# Mutating a minibinder against a pentapeptide repeat-containing protein

The starting design was a 64-residue, three-helix minibinder that laid its first and third helices against a pentapeptide repeat-containing protein from Rotaria magnacalcarata.

Target sequence: MRFPDYFFGVISIDQILVIRTKTLSTVRQLEIERKREIILFLYENELIQNNKYPIEELVALDNGDLTGIEFKHSMTFTCELKNLYLASILASNIIFNDCQLRNADLNGTSMVQATFNDCIMSSGNFMNSDLTDASFNENNMRNIKFAGATLTRARIRNSILENVDFTNADLIDSNVNIDQLMSSIGEKANIFINTRFPNSSFSAINRSQLILDGSAEEMV

Starting binder sequence: MISEEDKEEFFELFDKILELKKEAKGNEENKKKLEEYEKKLFDFFSEKGITTRETLAEFLAQII

Computed backbone of the complex, before any changes:
């Protein structure tokens, strides 16, 4: 009985494609893990922490590509990222799981489809960030600055939102419960100034739009 | 501008440091090796002229 020549060493075109696809996926995962560890190295050496050095002396990673990186507890890493400074980066699909992110500064960052699970994110700066399709689950989000942020279709669940600044934020199609957030008073009161609400309406404090409409009606 | 050889040398040291950090818990020999490789990484940066926050940012921006 003779075996065909292809039986012992010939790989079909379909088999070659599958092998190449797995190899490329493995290389991308290794690159993502290395980038994560470089960020952690910078953090551990206080090069991207905004509490010890002036911002101008921190390592600037502007337009750095941190797409798809996950930060979570591991055997070698407790996710302690207080005062993290990562302004103006590309961070689509970034994931933070069970992380300490108090005072983190992620202003101006592209964070489309980002996920924050079980995080302490209090006093975080997300001003002017793109958080389109982002997911926030079971977080402490007290005192967060969302001024100028895009939160289109964002999902915020089981999270504490007290003293949050939504000035000029876009909340269109998000699940944010405006009535619930407006019921907070005193030190817990949330700020809604020129805020686009989930149903496409604007906050009542949009003075420029009100003045324009009132002026046109009075001129007659 | 960083060379591919510089990237490879950096990652050889960096990957070894990460491995040693996982193994150093409660092991004094591995803690000493970790310190040795951390010094090697510092020497690598010094030899390449990566001695300021700005030069470090330029180097890492090419590999992030």

On binder helix 1, F11, F14 and L18 covered a target helix bearing R34, E37, I38 and F41, while D15 formed a salt bridge with target R34. On binder helix 3, R53 and L56 met target L47, A57 met target V59, and L60 met target L42. The binder's terminal I64 rested against target I38 and L61.

All structures and binding effects described here were computed, not measured.

## 1. L60F/I64L

Mutant L60F/I64L showed enhanced predicted binding. The larger F60 kept target L42 and also reached I38 and F41. In a shifted pose, binder L64 kept target I38 and L61, added packing against K35 and L66, and formed backbone hydrogen bonds with K35 and D65. Fuller hydrophobic packing may explain the gain, though neither mutation was tested alone. Both were carried forward.

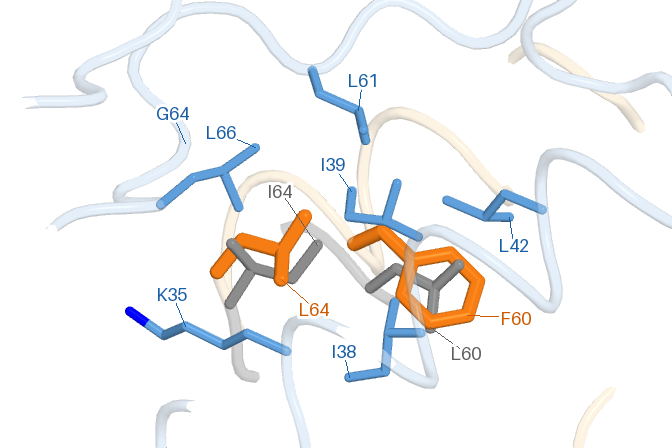
I64L and L60F (old side chains gray, new orange) beside target K35, I38, I39, L42, L61, G64 and L66 (blue). Only one of the repeated predictions is pictured each time, with dashes for its possible hydrogen bonds; the discussion ignores those that don't recur across predictions.

## 2. L18K/F60I

The L18K/F60I change was predicted to hurt binding. Binder K18 lay against target E37, as leucine had, without forming a salt bridge. I60 kept target I38 but traded F41 and L42 for L61. The pose moved, and binder L64 gained target G64 while losing I38 and the hydrogen bond to D65. Isoleucine's branching near the backbone may have fitted poorly, but the lysine could share the blame.

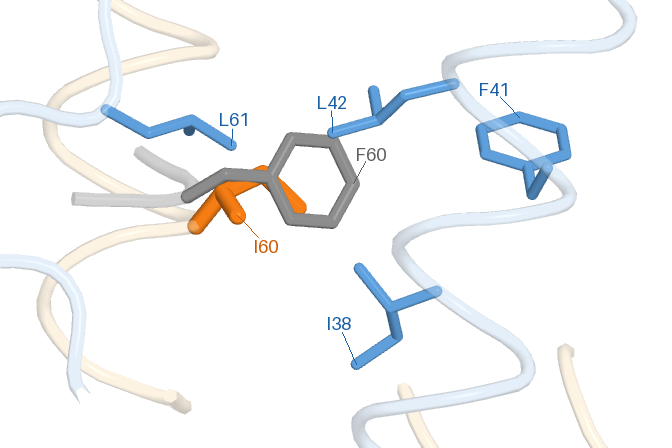
F60I beside target I38, F41, L42 and L61.

## 3. F10M/I63D

With F10M/I63D on the binder, predicted binding fell far below the best design so far. F10 on helix 1 had leaned on target I38, and I63 on helix 3 had grazed target K35 and I38. The variant could not be placed reliably, so its contacts were unknown. Losing a ring and adding a charge near hydrophobic I38 were both plausible costs.

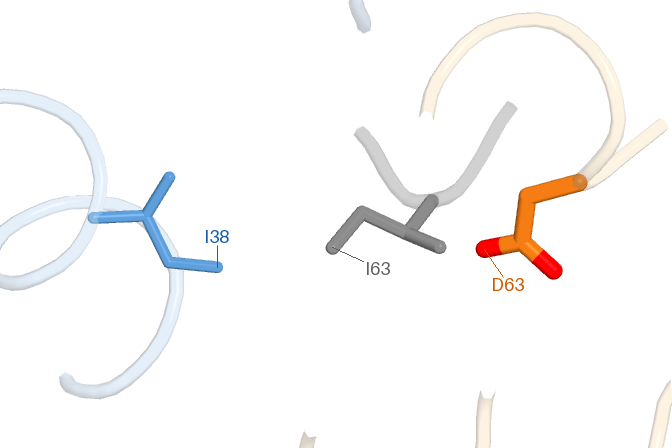
I63D near target I38, with the variant laid onto the earlier design's pose.

## 4. F14K

Mutant F14K had greatly diminished predicted binding. The ring of F14, on helix 1, had spanned target E37, I38 and F41, and with lysine no dependable binding mode emerged. Although acidic E37 was nearby, a flexible, charged side chain apparently could not replace that broad nonpolar surface.

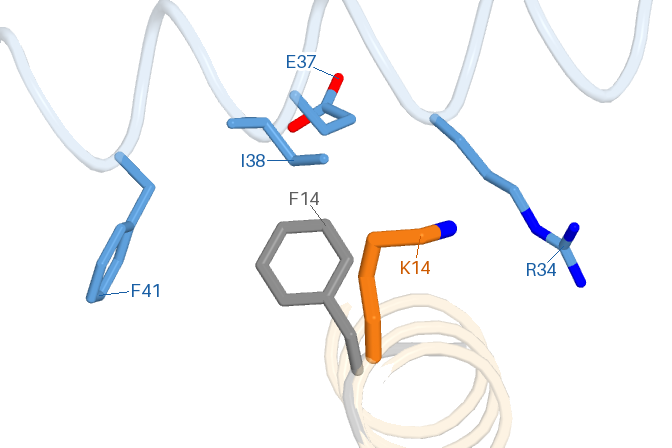
F14K, overlaid on the earlier design's pose, with target R34, E37, I38 and F41.

## 5. E38M/A57G

The E38M/A57G change helped modelled binding. On binder helix 2, E38 had made no lasting contact, whereas M38 reached target F41, an aromatic partner well suited to methionine. Binder A57 had pressed against target V59 and A60, while G57 only brushed these and L61.

Elsewhere, binder K21 gained a salt bridge with target E44, R53 moved from target L47 to V59, and F10 left target I38. Binder L64 gained target G64 but lost its hydrogen bond to D65. Either the new methionine contact or the room left by glycine could have helped, and both mutations were kept.

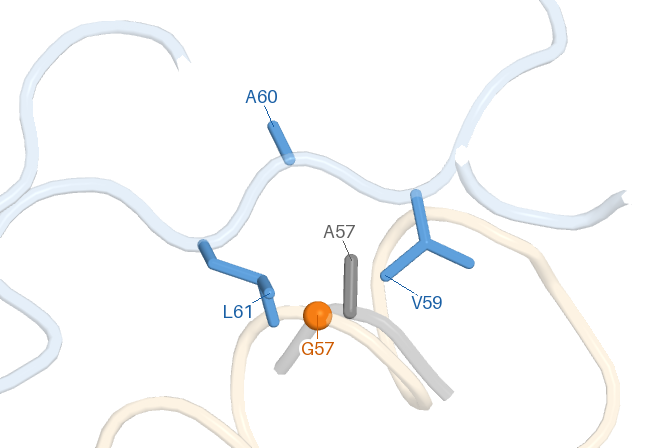
A57G beside target V59, A60 and L61.

## 6. R53K

R53K on the binder left predicted binding about level with the best design so far. Arginine, on helix 3, had lain against target E57 and V59. Lysine lay against target E56 and E57 and hydrogen-bonded to the E56 backbone. Both kept a positive charge beside this acidic patch, and the exchanged contacts seemed to matter little. R53 stayed.

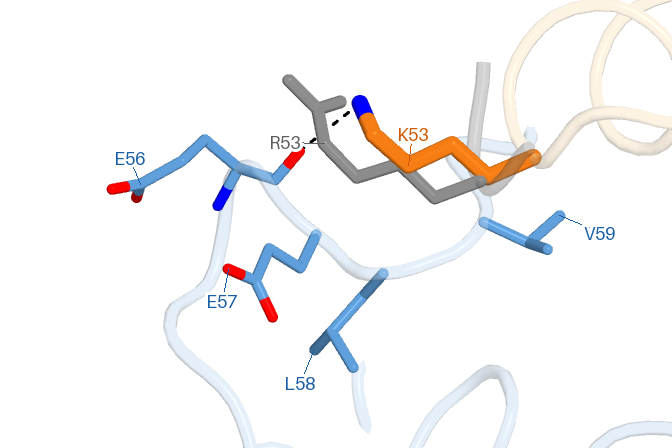
R53K beside target E56, E57, L58 and V59.

## 7. F60L

In mutant F60L, predicted binding was preserved. Leucine held target I38 and L42 but lost F41, while binder F10 regained target I38. A ring at position 60 was therefore dispensable in this background, hinting that I64L had mattered more in the first variant. F60 was retained.

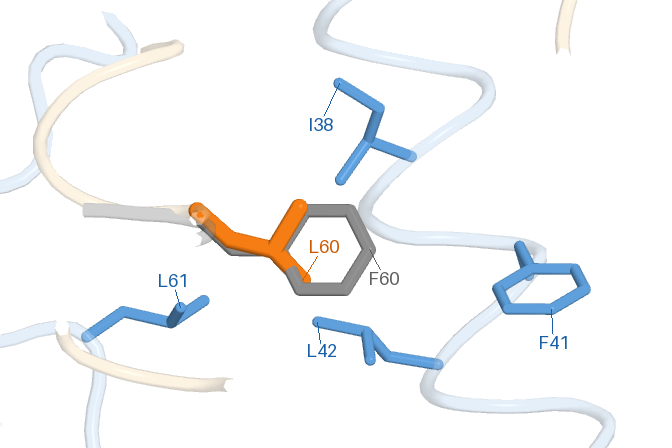
F60L beside target I38, F41, L42 and L61.

## 8. F11M/R53E

The F11M/R53E change weakened computed binding. On helix 1, M11 kept target R34 but lost the phenylalanine's contact with I38. Binder E53 still touched target E57 and V59 and added L58, but it put a negative charge beside the acidic patch. Lost packing, repulsion or both may have been responsible.

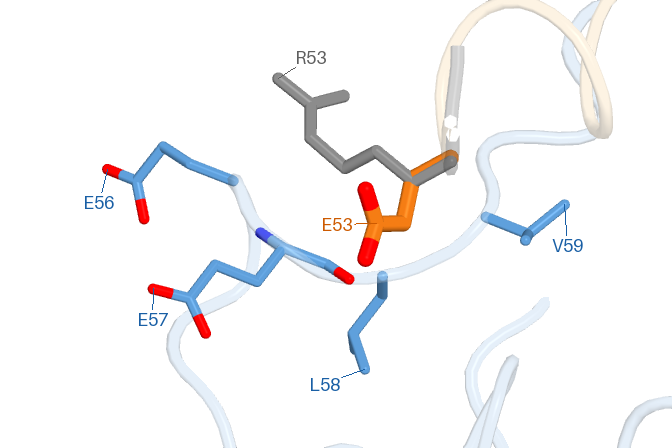
R53E beside target E56, E57, L58 and V59.

## 9. G57F/L64I

G57F/L64I on the binder sent predicted binding sharply down from the best design so far. Where glycine had skimmed the target loop, F57 pressed on target L47, I48 and V59. The binder shifted, and its R53 moved from target V59 to L47. I64 kept the hydrogen bond to target K35 and gained I39, but lost packing against K35, L61 and L66. The bulky ring may have displaced helix 3, though its effect could not be separated from that of isoleucine.

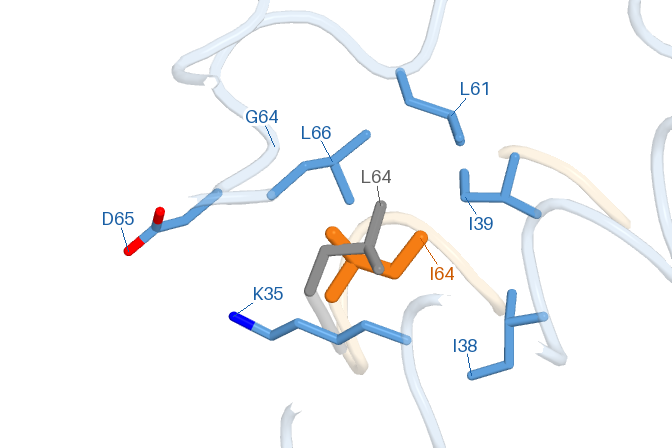
L64I among target K35, I38, I39, L61, G64, D65 and L66.

## 10. R53S

Mutant R53S bound about equally well in the prediction. The short serine kept target V59 and gave up E57, suggesting that binder position 53 needed neither length nor positive charge. The mutation was not adopted.

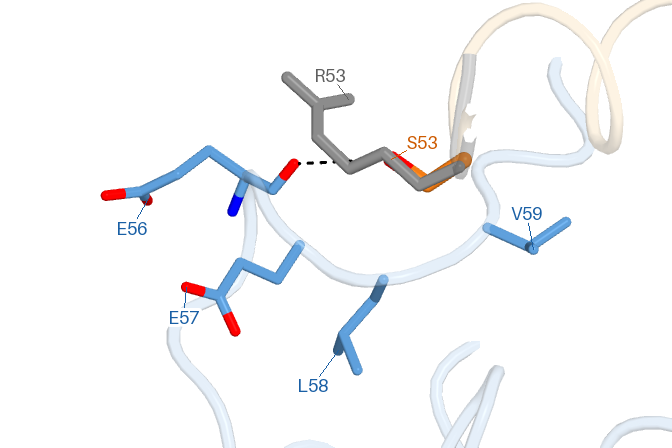
R53S beside target E56, E57, L58 and V59.

## 11. L41M/F60W

The L41M/F60W change hurt predicted binding. Binder M41, on helix 2, still met target F41, and W60 still met target I38, F41 and L42. However, binder L64 lost target L61. The larger tryptophan may have crowded that neighbouring contact, although a cost from methionine remained possible.

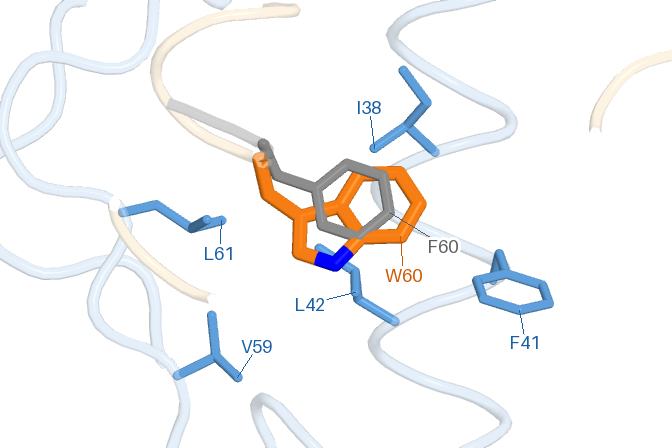
F60W beside target I38, F41, L42, V59 and L61.

## 12. L64Y

With L64Y on the binder, expected binding was far weaker than for the best design so far. The terminal leucine had nestled among target K35, I38, L61, G64 and L66, and the tyrosine variant yielded no trustworthy complex. Its long, rigid ring and polar hydroxyl probably did not suit this pocket.

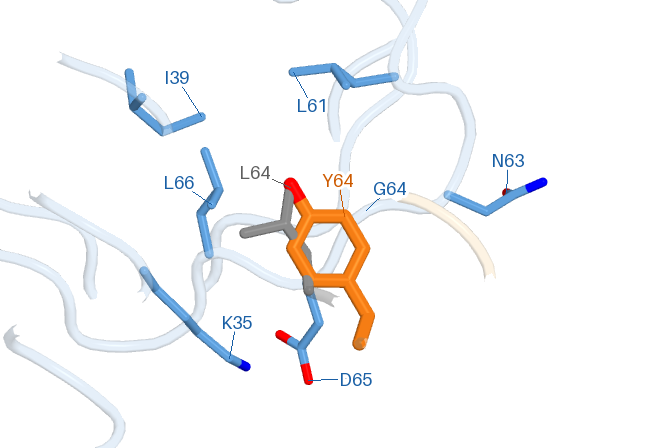
L64Y, overlaid on the earlier design's pose, with target K35, I39, L61, N63, G64, D65 and L66.

## 13. F60E/L64E

Mutant F60E/L64E showed severely diminished predicted binding. The original side chains had together covered target I38, F41, L42, L61 and L66. With glutamates in their place, the binder's position became uncertain. Burying carboxylates against nonpolar residues is costly, which likely explains the loss.

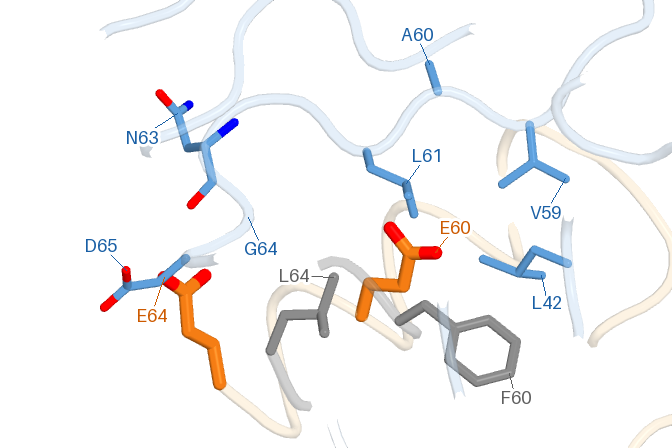
L64E and F60E, overlaid on the earlier design's pose, with target L42, V59, A60, L61, N63, G64 and D65.

## 14. L18V

The L18V change was predicted to help binding. On helix 1, valine rested against target E37 just as the larger leucine had, so the contacts did not explain the gain. V18 was carried forward.

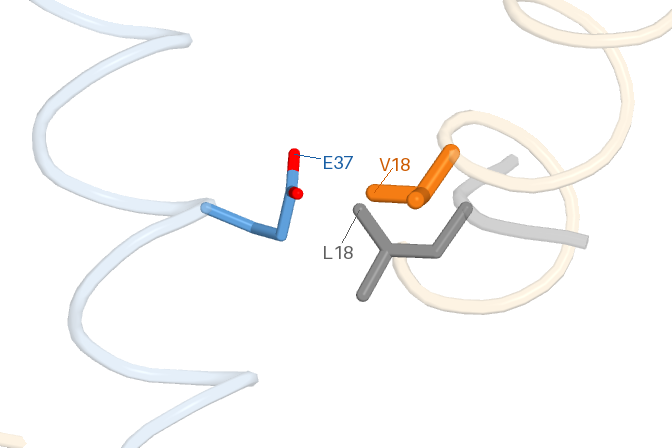
L18V beside target E37.

## 15. N30A/R53K

N30A/R53K on the binder left computed binding essentially flat against the best design so far. Position 30, on helix 2, made no persistent target contact with either side chain. R53 had by now settled against target E57 and L58. Lysine kept both, added V59 and hydrogen-bonded to the E57 backbone, with no evident benefit. Neither mutation was kept.

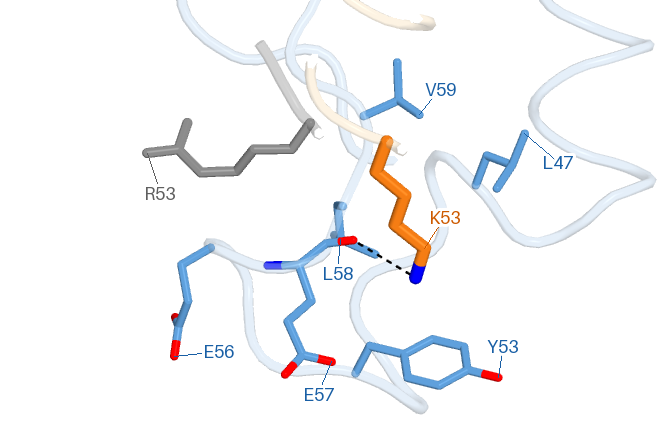
R53K beside target L47, Y53, E56, E57, L58 and V59.

## 16. F11Q/R53M

In mutant F11Q/R53M, modelled binding was greatly reduced. Polar Q11 kept target R34 but lost I38, while M53 left target E57 and L58 for L47 as the binder shifted. Since position 53 had tolerated lysine and serine, and both F11 replacements had lost target I38, removing the ring was the likelier cause, though no variant isolated it.

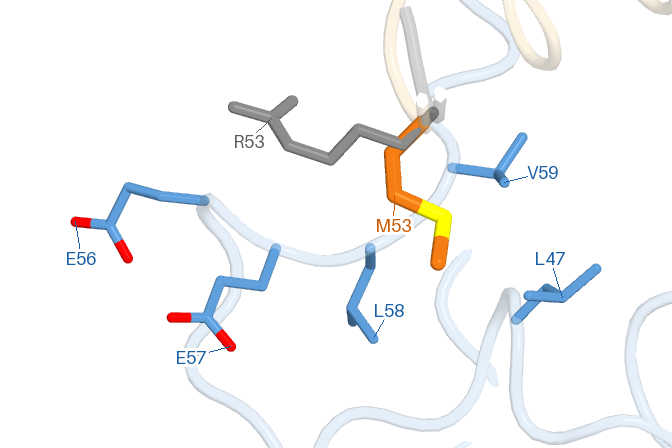
R53M beside target L47, E56, E57, L58 and V59.

## The final design and what the target wants

The best design overall was variant 14, carrying L18V/E38M/A57G/L60F/I64L. It was predicted to bind far better than the start, with a confidently modelled interface.

Final binder sequence: MISEEDKEEFFELFDKIVELKKEAKGNEENKKKLEEYMKKLFDFFSEKGITTRETLGEFFAQIL

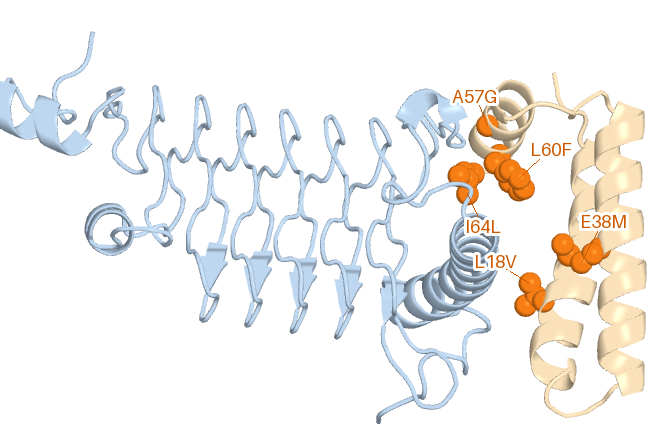
The final complex, with the target pale blue, the binder pale orange and side chains that differ from the start as orange spheres.

The predictions favored hydrophobic cover over target I38, F41, L42 and L61. On the binder, that meant phenylalanine at 14 and probably 11, phenylalanine or leucine at 60, and leucine at 64, with its backbone hydrogen-bonded to target K35. They also favored valine at 18 and the pairing of M38 with G57. Binder D15 and K21 formed salt bridges with target R34 and E44, though neither was varied, and position 53 accepted arginine, lysine or serine.

The predictions disfavored lysine at binder position 14 and tyrosine at 64. On the less direct evidence of paired mutations, they also argued against acidic residues at 60, 63 and 64, a bulky ring at 57, and isoleucine or tryptophan at 60.